# A nanobody against a fungal Kre9/Knh1-like domain

The surface this nanobody covers is a stretch of β-strands and neighboring loops on a yeast cell wall synthesis Kre9/Knh1-like N-terminal domain-containing protein from Agaricales. The strands mix acidic, polar and aliphatic side chains, while the loops are rich in asparagine. All structures here are models, so every effect on binding is a prediction.

Target sequence: MFNKIALVAAVLSPLVHALTLNTPASAVATEPLLVTWSTTPGDQPFSLELANSGSGEQIALANNVNPADESITVTLPNVSGGGFTLEAVNFGDNADVFATSAPFSISAPPS

Starting nanobody: QVQLQESGGGLVAAGGSLRLSCAASGNISNIYLTGWYRQAPGKERELVASINWEGYTNYADSVKGRFTISRDNAKNTVYLAMASLKPEDTAVYYCAADLGERLDGDLYRILRKLYWGQGTQVTVSS

The two are predicted to dock like this:
């Protein structure tokens, strides 16, 4: 009875999807930020970028990142506010985005 | 403005070697990334190899161990040494440069200006 449904479920295998960037819990301008992700076989090297759709800003944080490393520490630029995302983008082609984090805020640096 | 000129393409037998060159001119102080892409007929353009301003390199899995990207800063030229060529490597090879404004540390603001060369044909006969 359910063998046909089981075959459909096997076709719906938990397909290994592309790189998944974790959303930072805490981010402070000009300070180091640990960025982490999960990766799948076949994921390509990427540029790690900080984007804000409201301001249109896009800043390369690290280039030529090896997805197998699953983490990198970067120094944030002097930007603050809400609506920031991390993006893993194709090396040299900013229109080809492999992964995007959920939005997060960057706190102003301590005075 | 940045101008890119590819050379070194041609016809080669399977198992052979070629070296592609990409000479950059113009305002080259703003190049933070140079890469080689290829596009076979009816296929999407794909990254083959890249080299960043610090000299770190990256390769597509399909070319690892066979292709080597390198840079000669005195000549403002990036090379792609291709060895053990296969018919599947047949494509138009493009050099591309990505521009950015260098910020403090290793940060770059992306200027959204990707420059492409005209392409050079590589044909690998069986």
């Amino acid at each position: 009875m359910f063998n046909k449904i089981a075959l459909v479920a096997a076709v719906l295998s938990p397909l290994v999807h592309a790189l998944t960037l974790n959303t930072p819990a805490s981010a402070v301008a000009t300070e180091p930020l640990l960025v982490t992700w999960s990766t799948t076989p076949g994921d390509q090297p990427f540029s790690l970028e900080l984007a804000n759709s409201g301001s249109g800003e896009q800043i390369a944080l690290a280039n030529n990142v090896n997805p197998a490393d699953e983490s990198i520490t970067v120094t944030l630029p002097n930007v603050s506010g809400g609506g920031f995302t991390l993006e893993a983008v194709n090396f040299g082609d900013n229109a080809d985005v492999f992964a995007t984090s959920a939005p997060f805020s960057i706190s102003a640096p301590p005075s | 403005q940045v101008q890119l000129q590819e050379s070194g393409g041609g016809l080669v037998a399977a198992g052979g070697s070629l070296r592609l060159s990409c000479a950059a001119s113009g305002n080259i102080s703003n190049i933070y990334l140079t890469g080689w892409y290829r596009q076979a007929p009816g296929k999407e353009r794909e990254l083959v190899a890249s080299i960043n301003w610090e000299g770190y390199t990256n390769y597509a899995d399909s070319v690892k161990g066979r292709f080597t990207i390198s840079r000669d800063n005195a000549k403002n030229t990036v090379y792609l040494a291709m060895a053990s060529l296969k018919p599947e490597d047949t494509a138009v090879y493009y050099c591309a440069a990505d521009l950015g404004e260098r910020l403090d540390g290793d940060l770059y603001r992306i200027l959204r200006k990707l420059y492409w060369g005209q392409g050079t044909q590589v044909t690998v006969s069986s």

Numbering runs sequentially along each chain, without an antibody numbering scheme. Every replacement is in the nanobody, and each round is made from and compared with the reference, the best design so far. The first reference is the starting nanobody, which has no reliable placement on the target.

## Round 1: Y32R, S50L, Y56W

Combining Y32R in CDR1 with S50L and Y56W in CDR2 gives a poorer predicted binder. Neither this variant nor the reference docks convincingly, so there are no dependable contacts to explain the difference.

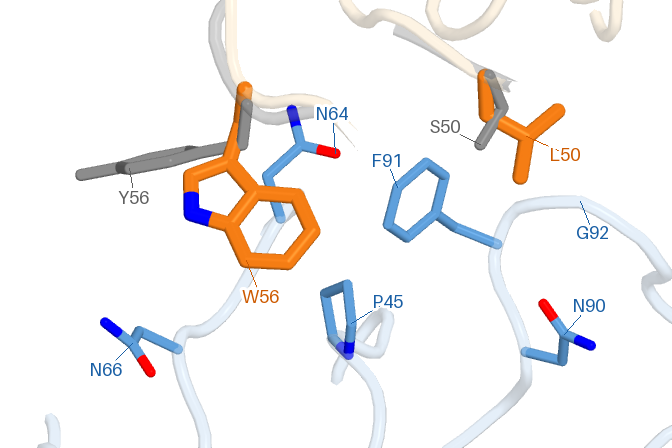
S50L and Y56W near target N64, F91 and G92, with the old binder laid onto the new pose, old side chains gray, new ones orange and target residues blue. Dashes in these pictures mark polar contacts in a single prediction; only those that persist from model to model count as bonds in the text.

## Round 2: L33H, Y108N, I110L

L33H in CDR1, with Y108N and I110L in CDR3, ranks lower. Two large side chains become more polar and a third changes its branching, but the placement remains too uncertain for a structural explanation.

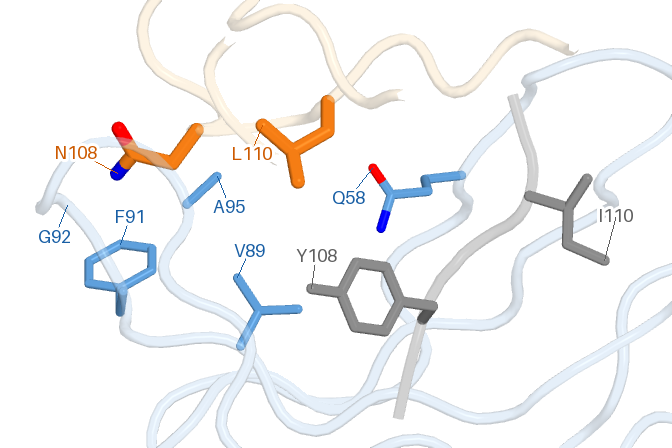
I110L and Y108N near target Q58, F91 and G92, with the old binder laid onto the new pose.

## Round 3: W53I

W53I in CDR2 is predicted to improve binding and becomes the reference. The nanobody now settles into a credible pose, although I53 makes no persistent contact with the target. The smaller side chain may help indirectly, through the conformation of the loop.

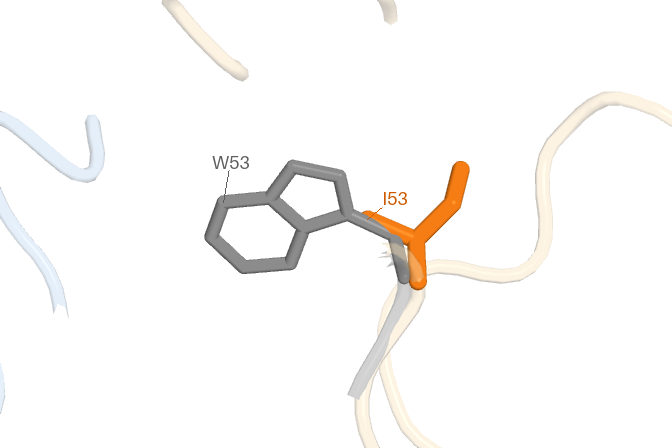
W53I, with the old binder laid onto the new pose and no target residue close enough to draw.

## Round 4: L33R, N58D, L103F

L33R, N58D and L103F, one in each CDR, are together expected to reduce affinity. In the reference, L33 rests on target G92, L103 lies against target I59, and N58 hydrogen-bonds to target N90 and the F91 backbone. The variant has no dependable pose. New charges beside the target loop or extra bulk at the strand could each be responsible.

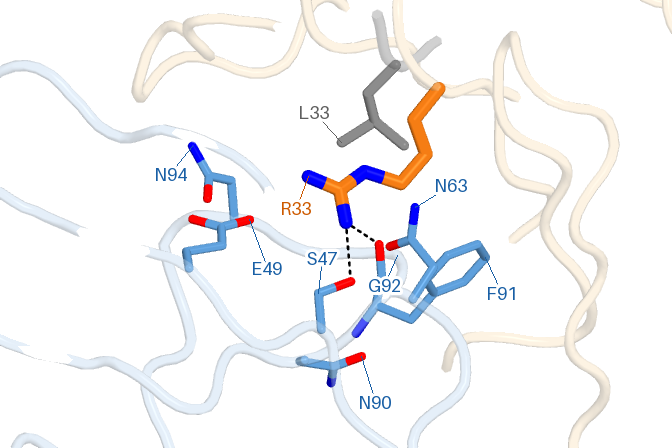
L33R among target residues including N90, F91 and G92.

## Round 5: T57P

With T57P in CDR2, the ranking is essentially unchanged and the reference stays. Threonine and proline both only graze target F91. Nearby, binder E54 gains packing on target N63 and binder N58 on target G92, while binder N52 and Y56 lose a hydrogen bond and packing, respectively, with target N63. These shifts may roughly cancel.

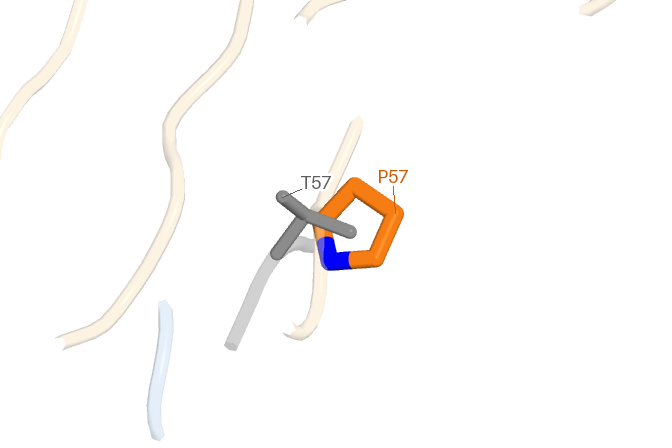
T57P, with no target residue close enough to draw.

## Round 6: Y56W

Y56W alone leaves predicted binding about level and is not kept. The tyrosine lies against target N63, N64 and F91. Tryptophan keeps the latter two, reaches target P45 and hydrogen-bonds to N64. Binder L33 and N52 gain packing on target F91, but N52 loses its hydrogen bond to target N63, so the larger ring seems simply to trade contacts.

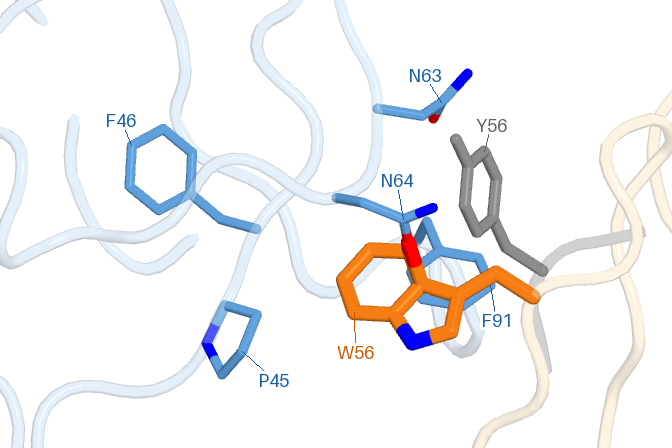
Y56W with target P45, N63, N64 and F91.

## Round 7: N58Y

N58Y in CDR2 makes a far better predicted binder and is carried forward. The asparagine's hydrogen bonds to target N90 and the F91 backbone give way to tyrosine packing on N90 and G92. Glycine leaves the backbone exposed, and a flat ring can cover it closely. That fit apparently outweighs both the lost hydrogen bonds and the lost packing of binder R109 on target I59.

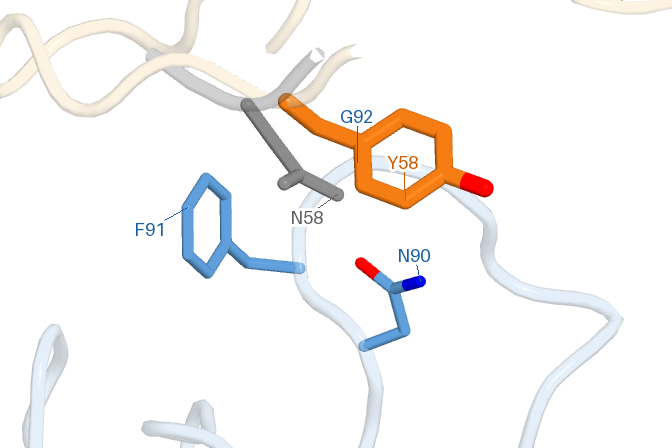
N58Y beside target N90, F91 and G92.

## Round 8: E54A, Y56D, D98H

E54A and Y56D in CDR2, joined by D98H in CDR3, rank far lower. A54 gives up the glutamate's contact with target N63, and D56 keeps only target F91 of the tyrosine's partners. H98 touches target N94 without the aspartate's hydrogen bond, and binder R112 loses its salt bridge to target E49. With both loops weakened, no single replacement can be blamed.

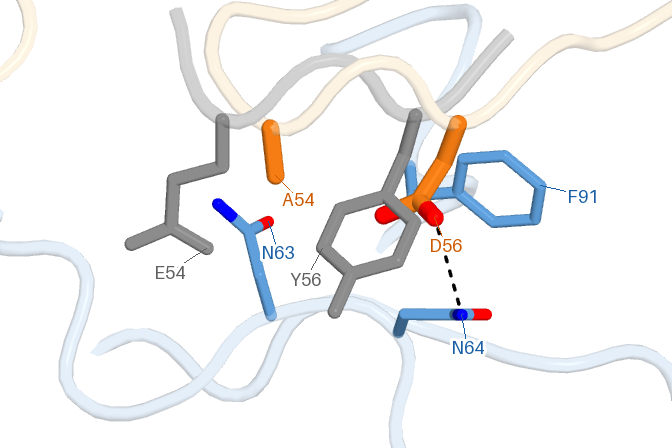
Y56D and E54A near target N63, N64 and F91.

## Round 9: E54L, D106R, I110L

E54L in CDR2, with D106R and I110L in CDR3, is predicted to impair binding severely. No reliable pose remains. In the reference, E54 touches target N63, D106 skims target A60, and I110 packs on A60 while pairing its backbone with target Q58. Leucine favors strand geometry less than β-branched isoleucine does, which may matter, though the two charge changes could too.

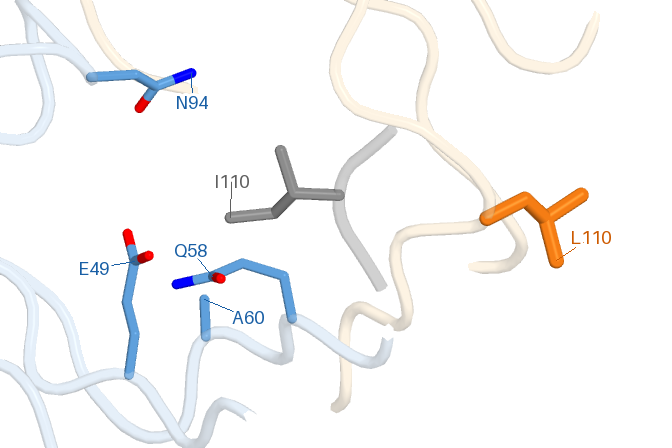
I110L near target E49, Q58 and A60, with the variant laid onto the earlier design's pose.

## Round 10: T57Y

T57Y yields a poorer predicted binder. Like threonine, the tyrosine only brushes target F91, so the added ring finds no useful surface. The contacts do not explain the decline.

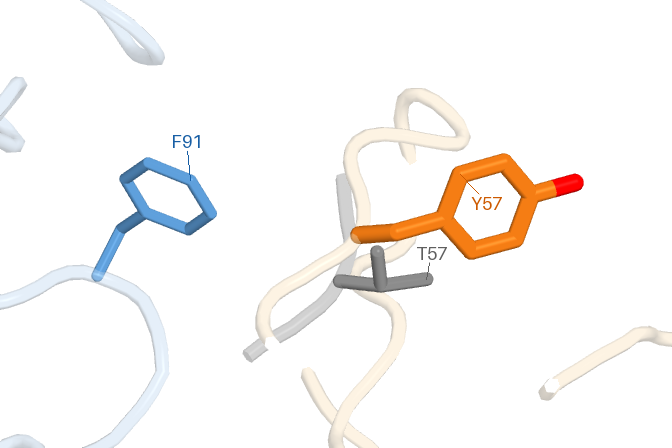
T57Y near target F91.

## Round 11: Y58S

Y58S is expected to reduce affinity sharply. Serine touches target F91 but loses the ring's packing on N90 and G92. Since asparagine also ranks far below tyrosine here, broad coverage of this loop probably matters more than a small polar group.

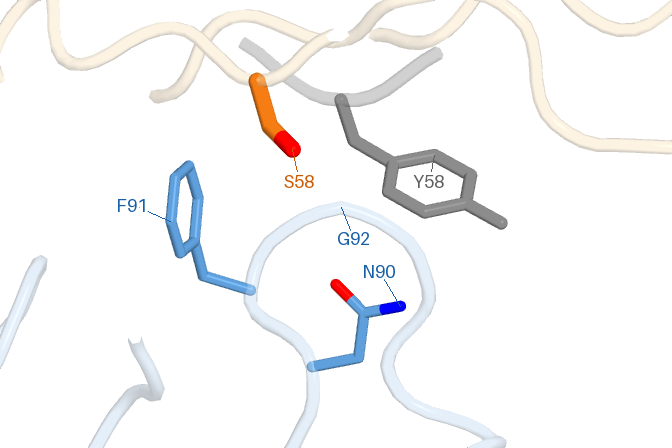
Y58S beside target N90, F91 and G92.

## Round 12: Y32W, Y56F, R112P

The combination of Y32W, Y56F and R112P, spanning all three CDRs, ranks much lower. The pose becomes unreliable. In the reference, Y32 packs on target A60 and hydrogen-bonds to N63, Y56 covers target N63, N64 and F91, and R112 forms salt bridges with target E49 and E87. Proline cannot supply that charge and both tyrosine hydroxyls disappear, leaving several plausible causes.

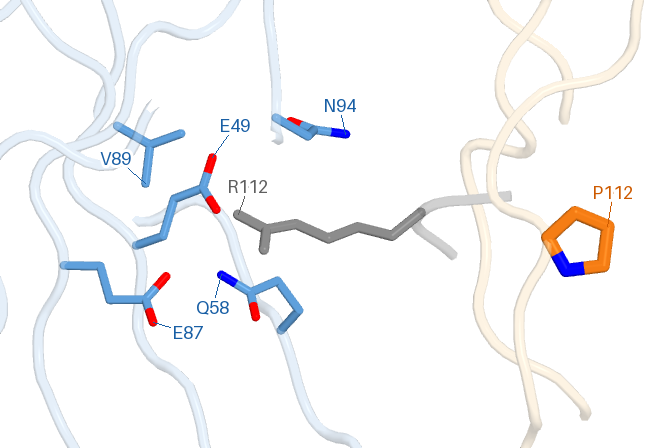
R112P near target E49, Q58 and E87, with the variant laid onto the earlier design's pose.

## Round 13: Y32A

On its own, Y32A is a much poorer predicted binder. Alanine removes both the ring that lies on target A60 and the hydroxyl available to target N63, and the model no longer places the nanobody with confidence. This CDR1 tyrosine appears to be an anchor, though the round cannot separate ring from hydroxyl.

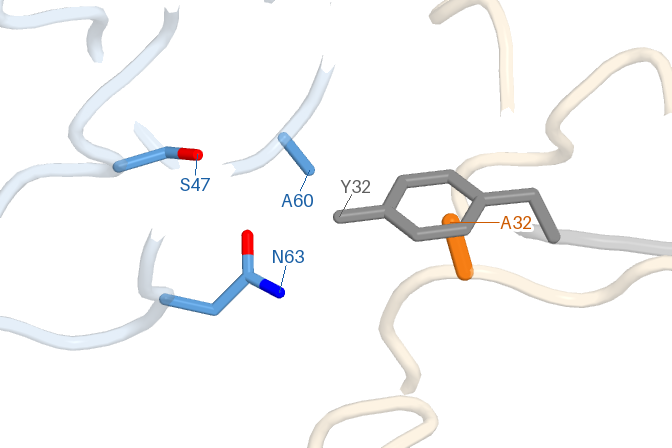
Y32A with target S47, A60 and N63.

## Round 14: Y56Q, T57Y, D98N

Together, Y56Q, T57Y and D98N are predicted to impair binding greatly. Q56 only skims target N63 and N64, and N98 loses the aspartate's hydrogen bond to target N94. New hydrogen bonds join the backbone of binder Y57 to target N64, and binder Y37 to the target G92 backbone. However, binder Y58 trades target N90 for P45, binder L47 leaves target D93, and binder N52 loses its bond to target N63. The interface seems to slip into a less favorable arrangement.

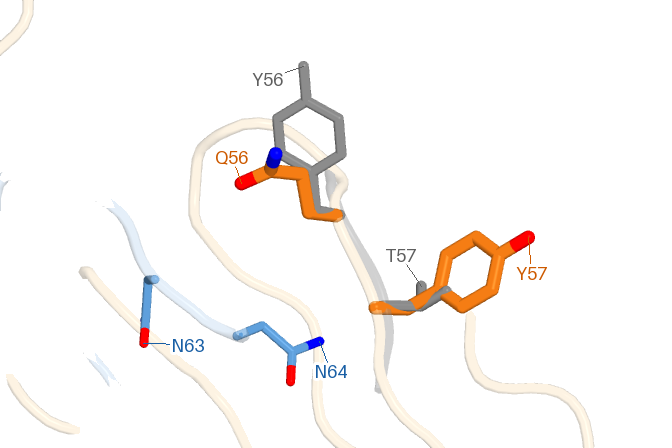
Y56Q and T57Y near target N63 and N64, with the old binder laid onto the new pose.

## Round 15: D98K

D98K alone ranks far below the reference. The aspartate hydrogen-bonds to target N94, whereas the lysine variant has no trustworthy pose. A long, positive side chain presumably cannot stand in for a short acceptor, which is consistent with histidine and asparagine also losing that bond in their combinations.

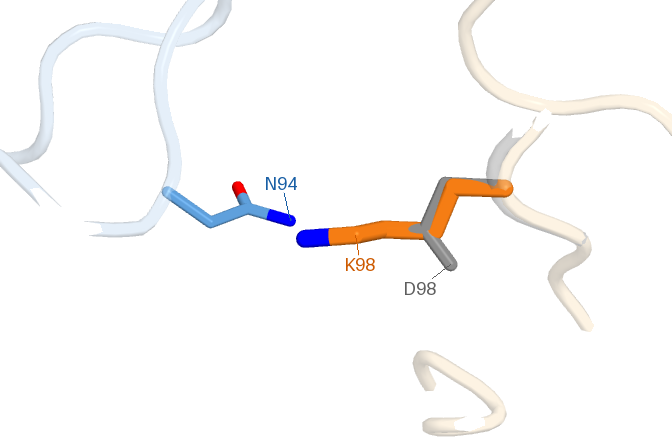
D98K near target N94, with the variant laid onto the earlier design's pose.

## Round 16: L33S, E54D, G105D

L33S, E54D and G105D, one per CDR, make a far poorer predicted binder. Docking becomes uncertain. Serine removes the leucine bulk covering target G92, and aspartate shortens the side chain reaching target N63. G105 has no lasting target contact, but replacing it could restrict the CDR3 backbone.

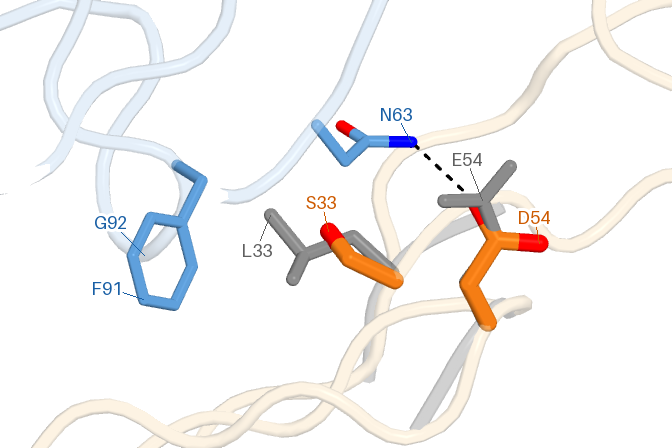
L33S and E54D near target N63, F91 and G92.

## Round 17: L33S, Y58N, R109K

Combining L33S, Y58N and the CDR3 replacement R109K is expected to reduce affinity substantially. The pose is again unreliable. Both L33 and Y58 cover target G92 in the reference, and both shrink here, with Y58N undoing the gain of round 7. Lysine retains the charge that R109 offers target E57, but its own effect cannot be isolated.

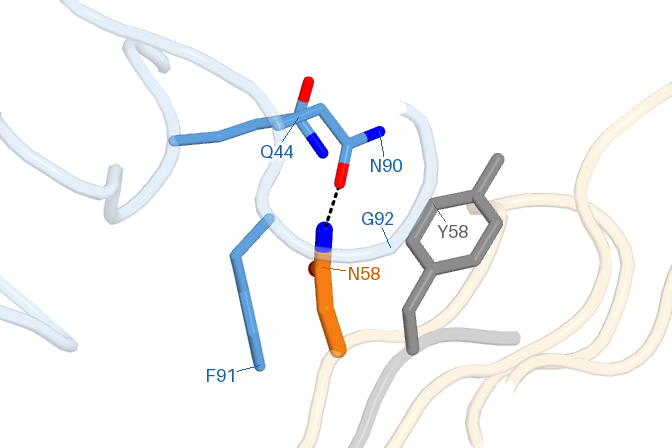
Y58N with target Q44, N90, F91 and G92.

## Round 18: L33F, R109T, I110L

With L33F, R109T and I110L, the design ranks much lower. It has no credible placement. Phenylalanine may crowd target G92, threonine cannot make the salt bridge to target E57, and leucine may disturb the backbone pairing with target Q58. All three explanations remain open.

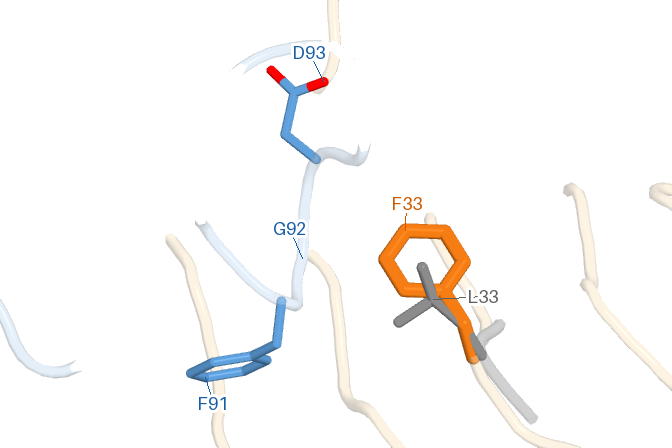
L33F near target F91, G92 and D93, with the variant laid onto the earlier design's pose.

## Round 19: I53W, E54A, Y56D

I53W, E54A and Y56D, all in CDR2, are predicted to improve binding and become the reference. W53 and A54 only brush target N63. D56 hydrogen-bonds to target N63 and N64 and packs on N64 and F91, its carboxylate a natural partner for two asparagine amides. Meanwhile, binder Y32 loses its hydrogen bond to target N63, and binder R112 loses its salt bridge to target E87 and its packing on N94.

The same E54A and Y56D fared very poorly in round 8, alongside I53 and H98. Here they accompany W53 and D98, so context evidently matters, and no one replacement can take the credit.

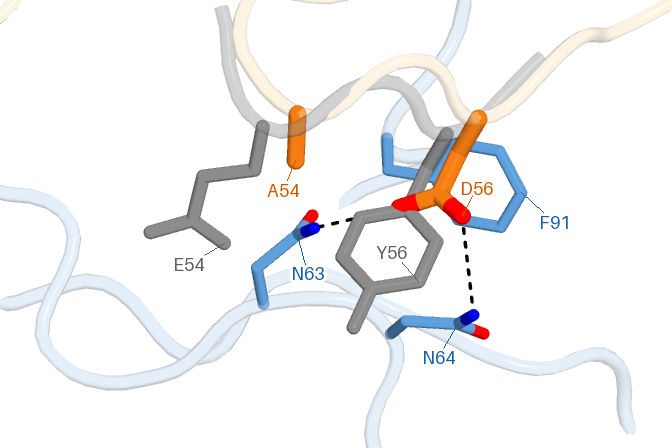
Y56D and E54A with target N63, N64 and F91.

## The resulting design

The best design overall comes from round 19: QVQLQESGGGLVAAGGSLRLSCAASGNISNIYLTGWYRQAPGKERELVASINWAGDTYYADSVKGRFTISRDNAKNTVYLAMASLKPEDTAVYYCAADLGERLDGDLYRILRKLYWGQGTQVTVSS

It ranks far above the start and has a confidently modeled interface. Because position 53 returns to tryptophan, the net replacements are E54A, Y56D and N58Y, all in CDR2.

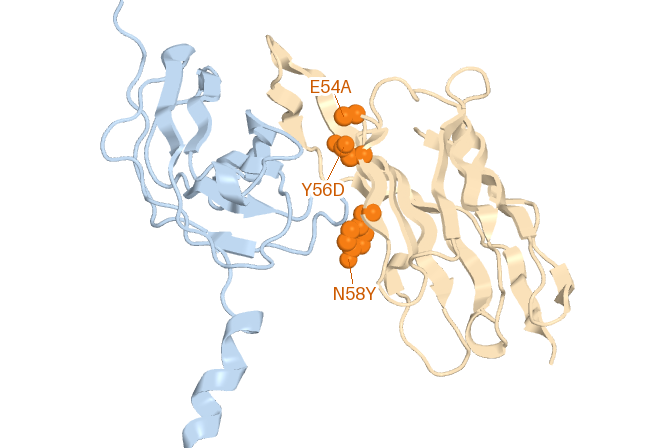
The whole final complex, with the target pale blue, the binder pale orange and the side chains that differ from the start as orange spheres.

## What this target wants from a binder

The predictions favor close coverage of the target's N90–N94 loop. An aromatic ring at binder position 58 lies over target N90 and G92, supported by binder L33 and S50 at G92 and framework L47 at target D93. A short acidic side chain at binder position 98 hydrogen-bonds to target N94. Target N63 and N64 accept polar partners, here binder N52 and D56, although the aspartate is favored only in the context of round 19.

Along the strands, the models favor tyrosine at binder position 32 against target A60, and a CDR3 whose Y108 and I110 pair backbone to backbone with target A60 and Q58. Binder L103 packs on target I59 and binder L107 on target L61 and P77, while binder R109 bridges to target E57 and binder R112 hydrogen-bonds to target Q58. These CDR3 roles rest on modeled contacts, since none is tested by a single replacement.

The clearest things to avoid, by prediction, are alanine at binder position 32, small polar side chains at 58 and lysine at 98. Extra aromatic bulk brings no advantage at 56 and is unfavorable at 57.